Researcher: The target is a DUF1653 domain-containing protein from a Candidatus Saccharibacteria bacterium: MNENPSYVECRERLFRAGRAVPVGSVWRHYKGSLYLIEGINLDSTAFEPRIGYRPTEQRGVSFSRLMSEWFEVIPLESGRSVPRYIPADKPYSS

The starting binder is a nanobody: QVQLQESGGGLVQAGGSLRLSCAASGSITDDDIMGWYRQAPGKQREFVAISYRGAAFYAGSVKGRFTISRDNAKNTVYLQMNSLEPEDTAVYYCNVVRGRESYWGQGTQVTVSA

A model of the two together, with the target as the first chain:
């Protein structure tokens, strides 16, 4: 039987998730679409952070994805692997 | 362009530890997403850990056993791997995401024998 984390540990997991993927930030999916981060919750079974998000251009739709999956790489047909999402609001190095 | 070079892989018995290093050819800042991924034979490359804006995240299968750290002054990211299991056997790749670009190293082999 797996032990549930304490509420202190739950708050720490949410804090770390929010530092990496801030609510209100915009991220670019590898296919080009932009997504707004609406919230972060813990999965109630495994207590892992989940990212709540929607397309920037679509209201009334809300998606959820584990933070570990948020940062996964996607294999393309070309054979290259790219991150599923990258930040869209950050300055780039020239 | 960012060039990445992994080192520190090798053969270790189950329960052992290894420390991987990834040296980057250019300056690294907290706005760069630094990460480790791994690929076992016949499987897709999978997420292991990332370091971004002072936070670290781990795949569930390695949480509590692996620790990512970074030293921006040395342009280096590390992966401390403890309590290694045979299922951790894979080529480990360093990754840096900067803006719209993603850069990969050539990989370092980690083999964990029973």
């Amino acid at each position: 039987m797996n032990e549930n984390p304490s509420y202190v540990e739950c708050r720490e997991r949410l804090f770390r998730a929010g530092r990496a993927v801030p609510v209100g930030s915009v991220w670019r999916h590898y296919k080009g679409s932009l997504y707004l981060i609406e919230g972060i919750n813990l999965d109630s079974t495994a207590f892992e952070p989940r990212i709540g998000y929607r397309p920037t251009e679509q209201r009334g739709v809300s998606f959820s994805r584990l933070m570990s999956e948020w940062f996964e790489v996607i294999p393309l047909e070309s054979g290259r692997s790219v991150p599923r999402y990258i930040p869209a609001d950050k300055p780039y190095s020239s | 362009q960012v060039q990445l070079q992994e080192s520190g892989g090798g053969l270790v018995q189950a329960g052992g530890s290894l420390r991987l290093s990834c040296a980057a050819s250019g300056s690294i800042t907290d706005d760069d997403i630094m990460g480790w991924y791994r690929q076992a034979p016949g499987k897709q490359r999978e997420f292991v850990a990332i370091s971004y804006r002072g936070a670290a995240f781990y795949a569930g299968s390695v949480k509590g056993r692996f620790t990512i750290s970074r030293d921006n002054a040395k342009n280096t990211v590390y992966l401390q791997m403890n309590s290694l299991e045979p299922e951790d056997t894979a080529v480990y790749y360093c990754n840096v995401v900067r803006g719209r670009e993603s850069y990969w190293g050539q990989g370092t082999q980690v083999t964990v024998s029973a």

How does it sit?

Modeller: Every structure and change in binding here comes from prediction, not measurement. Numbering runs sequentially along each chain, without an antibody scheme. The binder's framework residues Y37, F47, I50 and W104 cover the patch around target F71 and V73. CDR2 lies against the target helix bearing R16, R19 and A20, CDR1 reaches target W27 and P87, and CDR3 meets target R28, P83 and I86.

Researcher: Binder R53 hydrogen-bonds through its backbone to target R19, while A56 has no steady contact. Would ordering R53T with A56P give me a better binder?

Modeller: No, a worse one is predicted, with no reliable placement. Either mutation might distort CDR2.

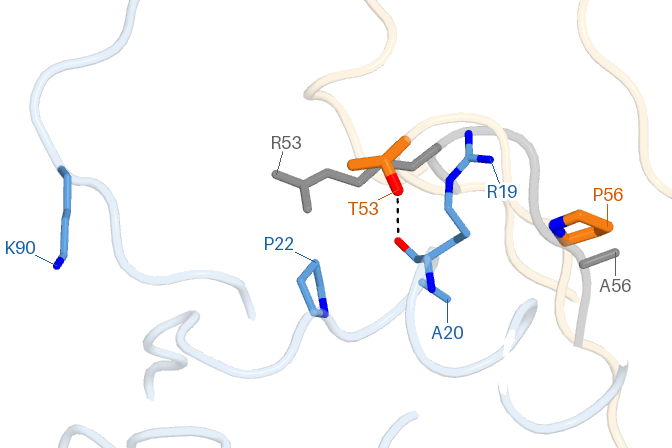
R53T and A56P near target R19 and A20, with old side chains gray, new ones orange and target residues blue. Here and below, any dashes link polar atoms that lie close in one sampled model; the description keeps to bonds found in a majority of the models.

Researcher: Binder I33 and Y52 both touch target W27 and P87, Y52 also meets A20, and binder S102 rests on target P83. Does an I33W, Y52P, S102D design hold on as well?

Modeller: No, it is predicted to hold far less well. Its contacts are uncertain, though trading an aromatic ring for proline could cost both packing and loop shape.

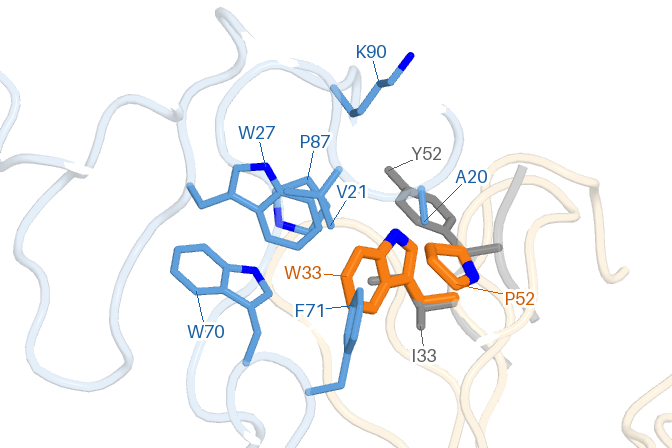
I33W and Y52P laid onto the template's pose, near target A20, W27 and P87.

Researcher: How does R53W alone, at that backbone bond to target R19, change binding?

Modeller: It erodes predicted binding and leaves the pose unsettled. Tryptophan has the same backbone atoms, so the side chain apparently matters too.

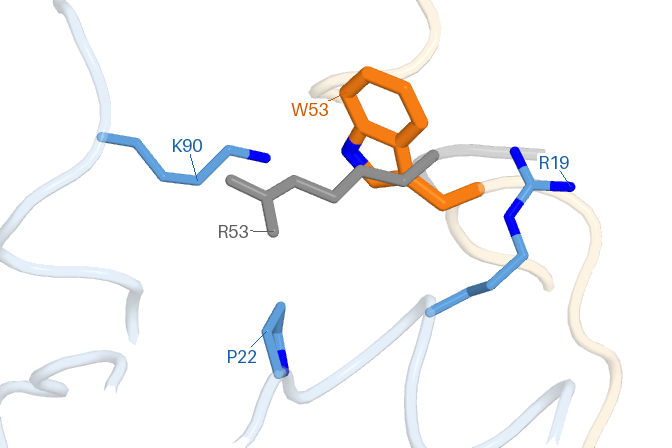
R53W near target R19, P22 and K90.

Researcher: Binder G54 also bonds to target R19 through its backbone. How does G54T compare with the template, our best design so far?

Modeller: It binds more weakly in the prediction, without a clear pose. This turn may need glycine's backbone freedom.

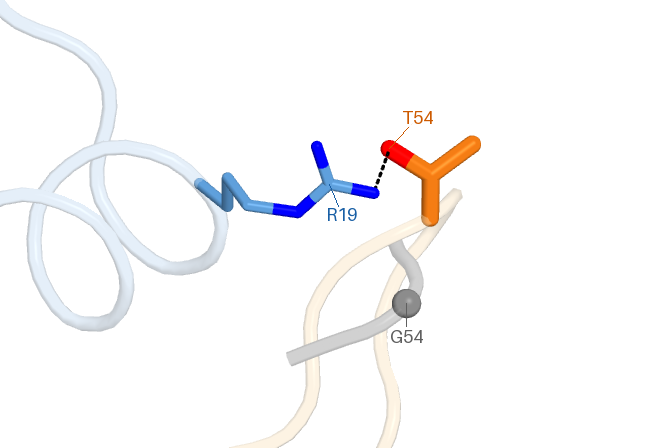
G54T beside target R19.

Researcher: Binder I50 rests against target F71. Should I50L be avoided?

Modeller: Yes, predicted binding drops. The new contacts are unclear, but leucine's different branching may fit the ring less well.

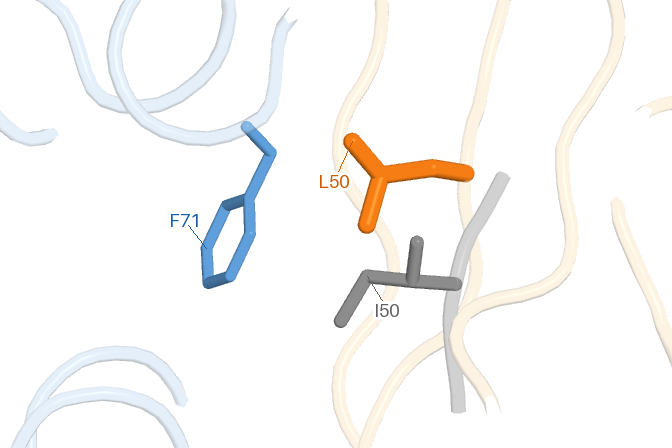
I50L beside target F71.

Researcher: Imagine R53K with A55M, where both old residues contact target R19. How would affinity compare?

Modeller: Expected affinity is far lower, with no dependable pose. Methionine might crowd the helix, though lysine could share the blame. The starting design remains the template.

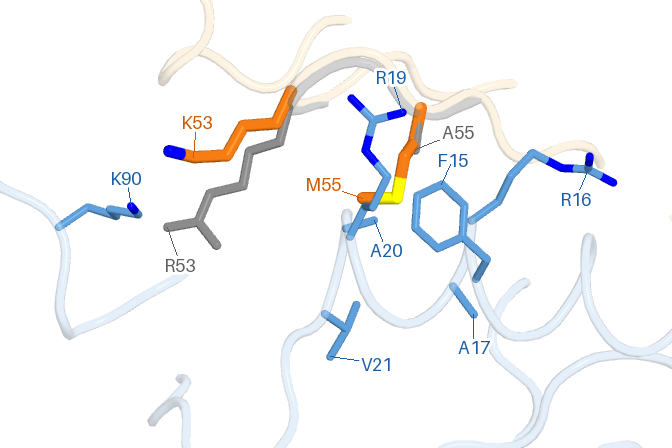
A55M and R53K laid onto the template's pose, near target R16, R19 and A20.

Researcher: Binder D31 has no steady contact, while F57 lies against target R16, A17, A20 and M67. Would D31G with F57S give me a better binder?

Modeller: Yes, a better one is predicted, and it becomes the template. The pose shifts: binder S57 hydrogen-bonds to target E48 and the S68 backbone, and touches M67 and S68. Binder I33 and Y52 gain target F71, while binder Y37 moves its hydrogen bond from the F71 backbone to that of V73. A small polar residue may permit this seating, but D31G could also contribute.

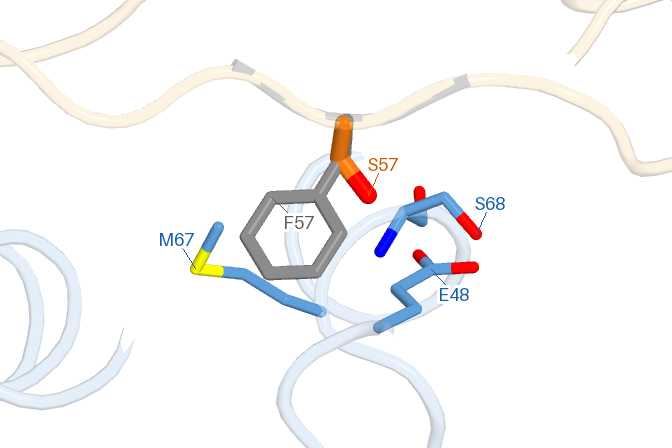
F57S near target E48, M67 and S68, with the old binder laid onto the new pose.

Researcher: Binder G31 has no steady partner, and I33 now leans on target F71. Does a G31D, I33P design hold on as well?

Modeller: No, its computed hold is far weaker and its placement uncertain. Aspartate is the starting residue at 31, so proline straining the backbone seems the likelier cause.

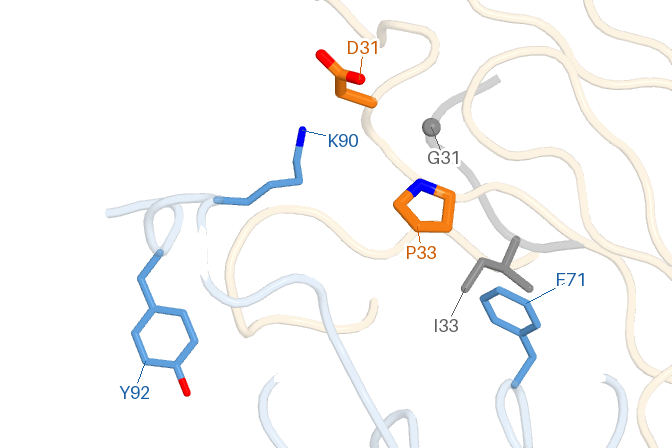
G31D and I33P with target F71, K90 and Y92.

Researcher: Binder S102 now hydrogen-bonds to the backbone of target S81. What does S102N do to binding?

Modeller: It boosts predicted binding and joins the template. Asparagine keeps that bond and also touches target P83, so its extra reach probably helps.

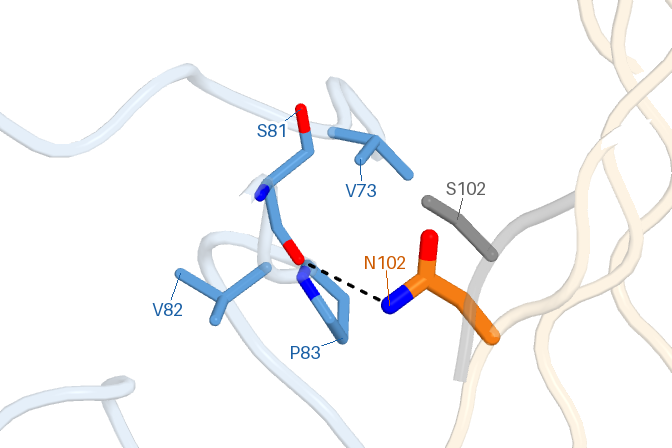
S102N near target S81 and P83.

Researcher: Binder A55 touches target R16 and M67, A56 grazes M67, and binder S57 bonds to target E48 and S68. How does a design with A55E, A56T and S57F compare?

Modeller: It is predicted to bind more tightly, and all three carry forward. The pose shifts back: binder F57 regains its original contacts, and Y37 again bonds to the target F71 backbone. Binder E55 lies against target R16 and forms a salt bridge with R19, while binder T56 has no steady contact. An acid beside these arginines plausibly helps, although no mutation is isolated.

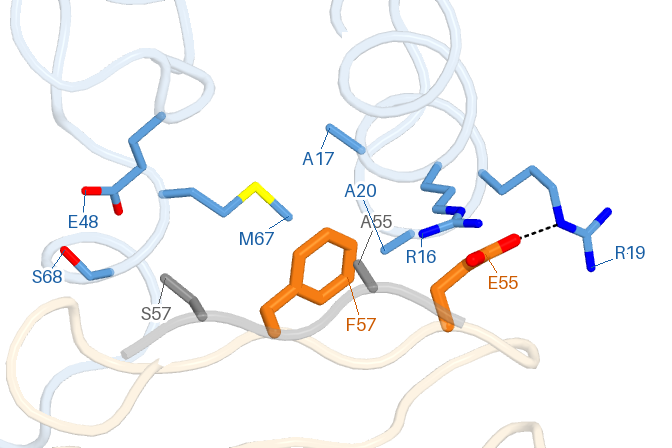
S57F and A55E near target R16, R19, A20 and M67.

Researcher: Binder I33 is back on target W27 and P87, and binder E101 has no lasting contact. Should I33R with E101D be avoided?

Modeller: Not necessarily; the pair is predicted to be neutral, and the template stays. Binder R33 and Y52 settle on target F71, perhaps offsetting their lost contact with W27.

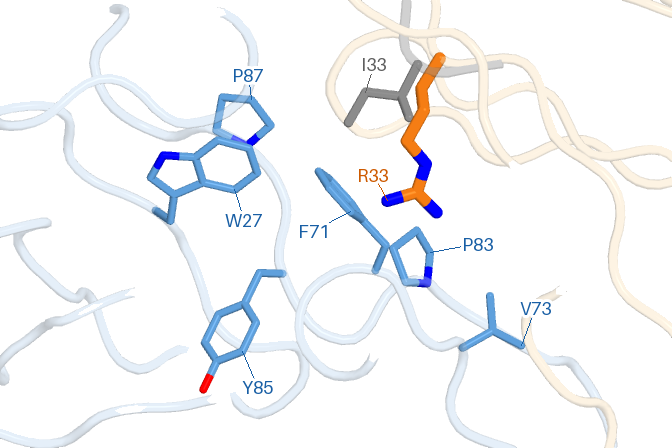
I33R near target W27, F71 and P87.

Researcher: Imagine only E101D, at that position without a partner. How would affinity compare?

Modeller: Computed affinity is roughly unchanged, so it is not kept. The shorter acid also makes no steady contact, which probably explains it.

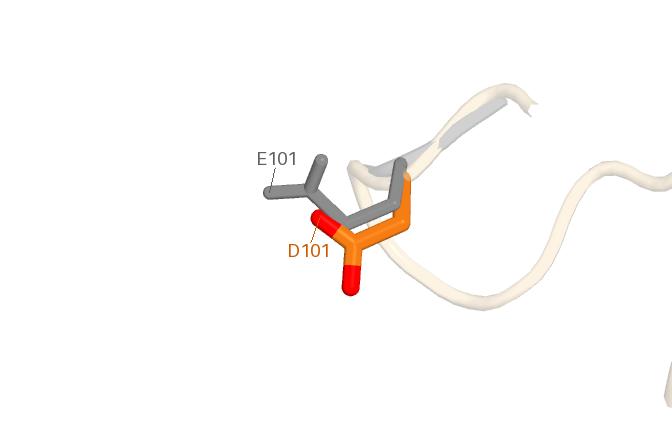
E101D, with no target residue close enough to draw.

Researcher: Binder E55 pairs with target R19 and touches R16. Binder R100 lies against target I86 and R28, despite the like charge. Would ordering E55A with R100Y give me a better binder?

Modeller: No, a far worse one is predicted. Binder A55 still touches target R19 but lacks the salt bridge, and binder Y100 hydrogen-bonds to target R28 but leaves I86. Some framework contacts with target S68, E72 and P75 also go. Either mutation could be responsible.

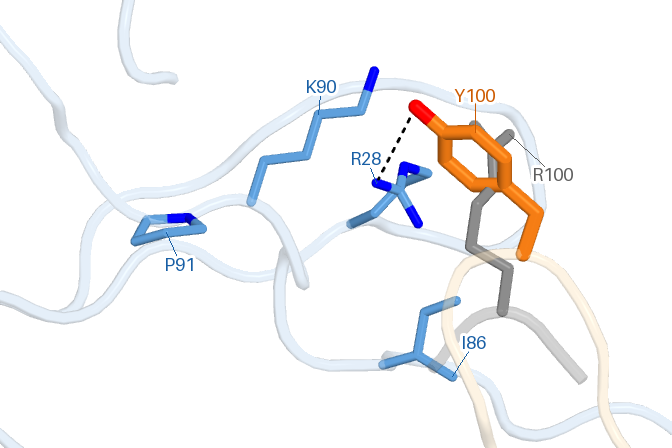
R100Y near target R28, I86 and K90.

Researcher: With R100Y alone, replacing the arginine against target R28 and I86, does the design hold on as well as the template?

Modeller: No, its modelled hold is far weaker, even with E55 present. Here tyrosine keeps target I86 but loses R28, and binder Q44 leaves target P75. Arginine's long, flexible chain may fit where a rigid ring cannot, though the contacts hardly explain so large a drop.

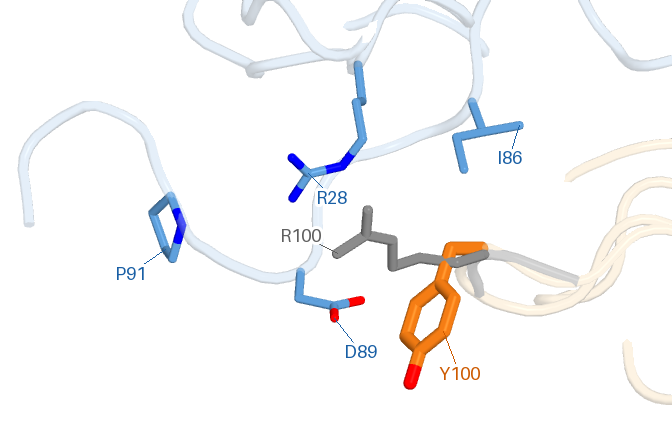
R100Y near target R28, I86 and D89.

Researcher: In this pose, binder N102 touches only target P83. How does N102T change binding?

Modeller: It leaves predicted binding as is, and the template stands. Threonine keeps that contact and bonds through its backbone to target R80, while binder V97 loses target P83. These changes may cancel.

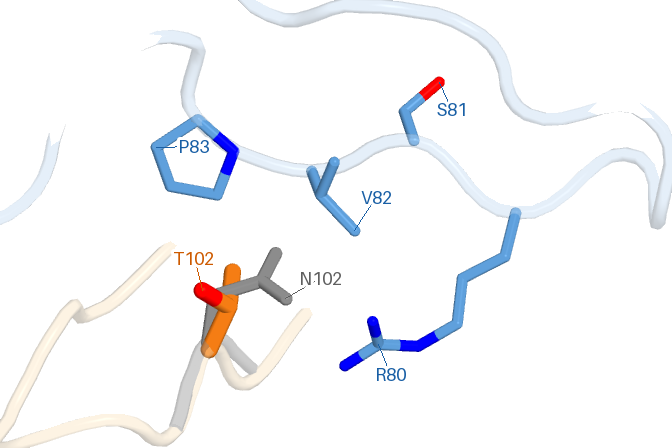
N102T near target R80 and P83.

Researcher: Binder Y52 rests on target A20 and W27, and binder R53 bonds to target R19 and touches A20. How does Y52D with R53W compare?

Modeller: It is expected to bind far more weakly, and its pose is unresolved. R53W is already unfavorable alone in the starting design, and an acid on this hydrophobic patch probably adds to the cost.

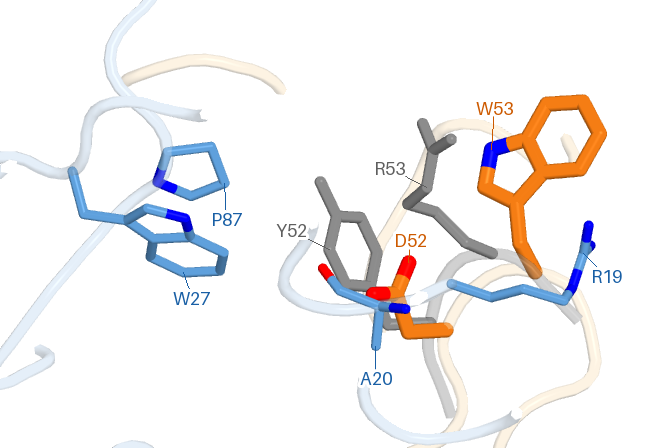
Y52D and R53W laid onto the template's pose, near target R19, A20 and W27.

Researcher: Binder T29 has no steady target contact. Should T29S be avoided?

Modeller: Not necessarily; it is neutral in the prediction and is not adopted. Serine finds no partner either, so the missing methyl probably matters little.

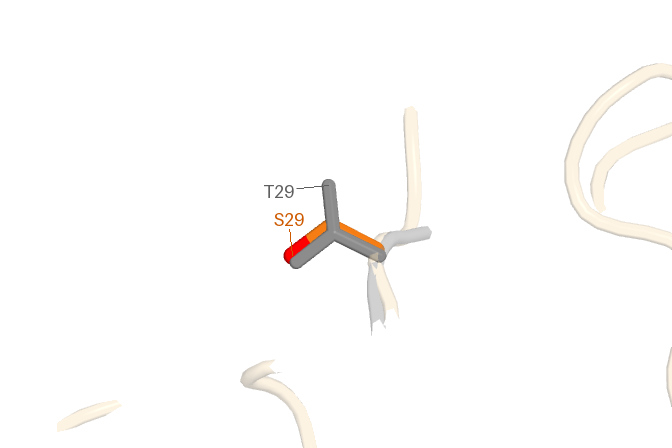
T29S, with no target residue near enough to show.

Researcher: Which design is best overall?

Modeller: The one carrying D31G, A55E, A56T and S102N, predicted to bind far better than the start, with a confidently modelled interface: QVQLQESGGGLVQAGGSLRLSCAASGSITDGDIMGWYRQAPGKQREFVAISYRGETFYAGSVKGRFTISRDNAKNTVYLQMNSLEPEDTAVYYCNVVRGRENYWGQGTQVTVSA

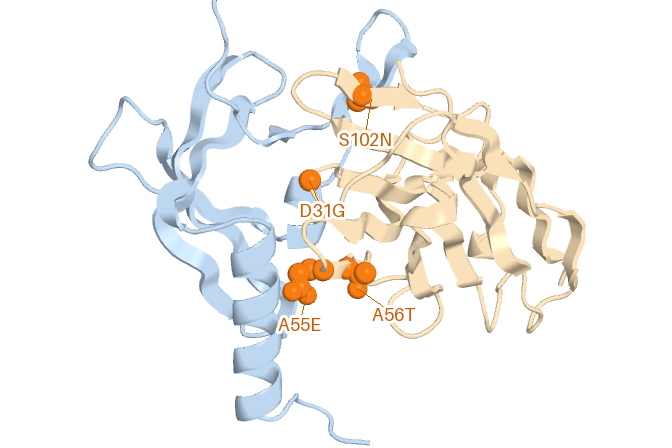
The final complex, with the target pale blue, the binder pale orange and side chains that differ from the start as orange spheres.

Researcher: What does this target want from a binder?

Modeller: The predictions favor a hydrophobic framework face, with binder Y37, F47, I50 and W104 around target F71 and V73. In CDR2 they favor aromatic Y52 against target A20 and W27, with binder R53 and G54 left intact. An acid at binder 55 facing target R19 does well together with binder T56 and F57, although serine at 57 suits a shifted pose. In CDR3 they favor keeping R100 against target R28 and I86, with asparagine or threonine at binder 102 beside target P83.

They disfavor I50L, R53W, G54T and especially R100Y. Prolines at binder 33, 52 and 56, and aspartate at 52, are suspect, though seen only in combinations. Conservative mutations at binder 29 and 101 make little predicted difference.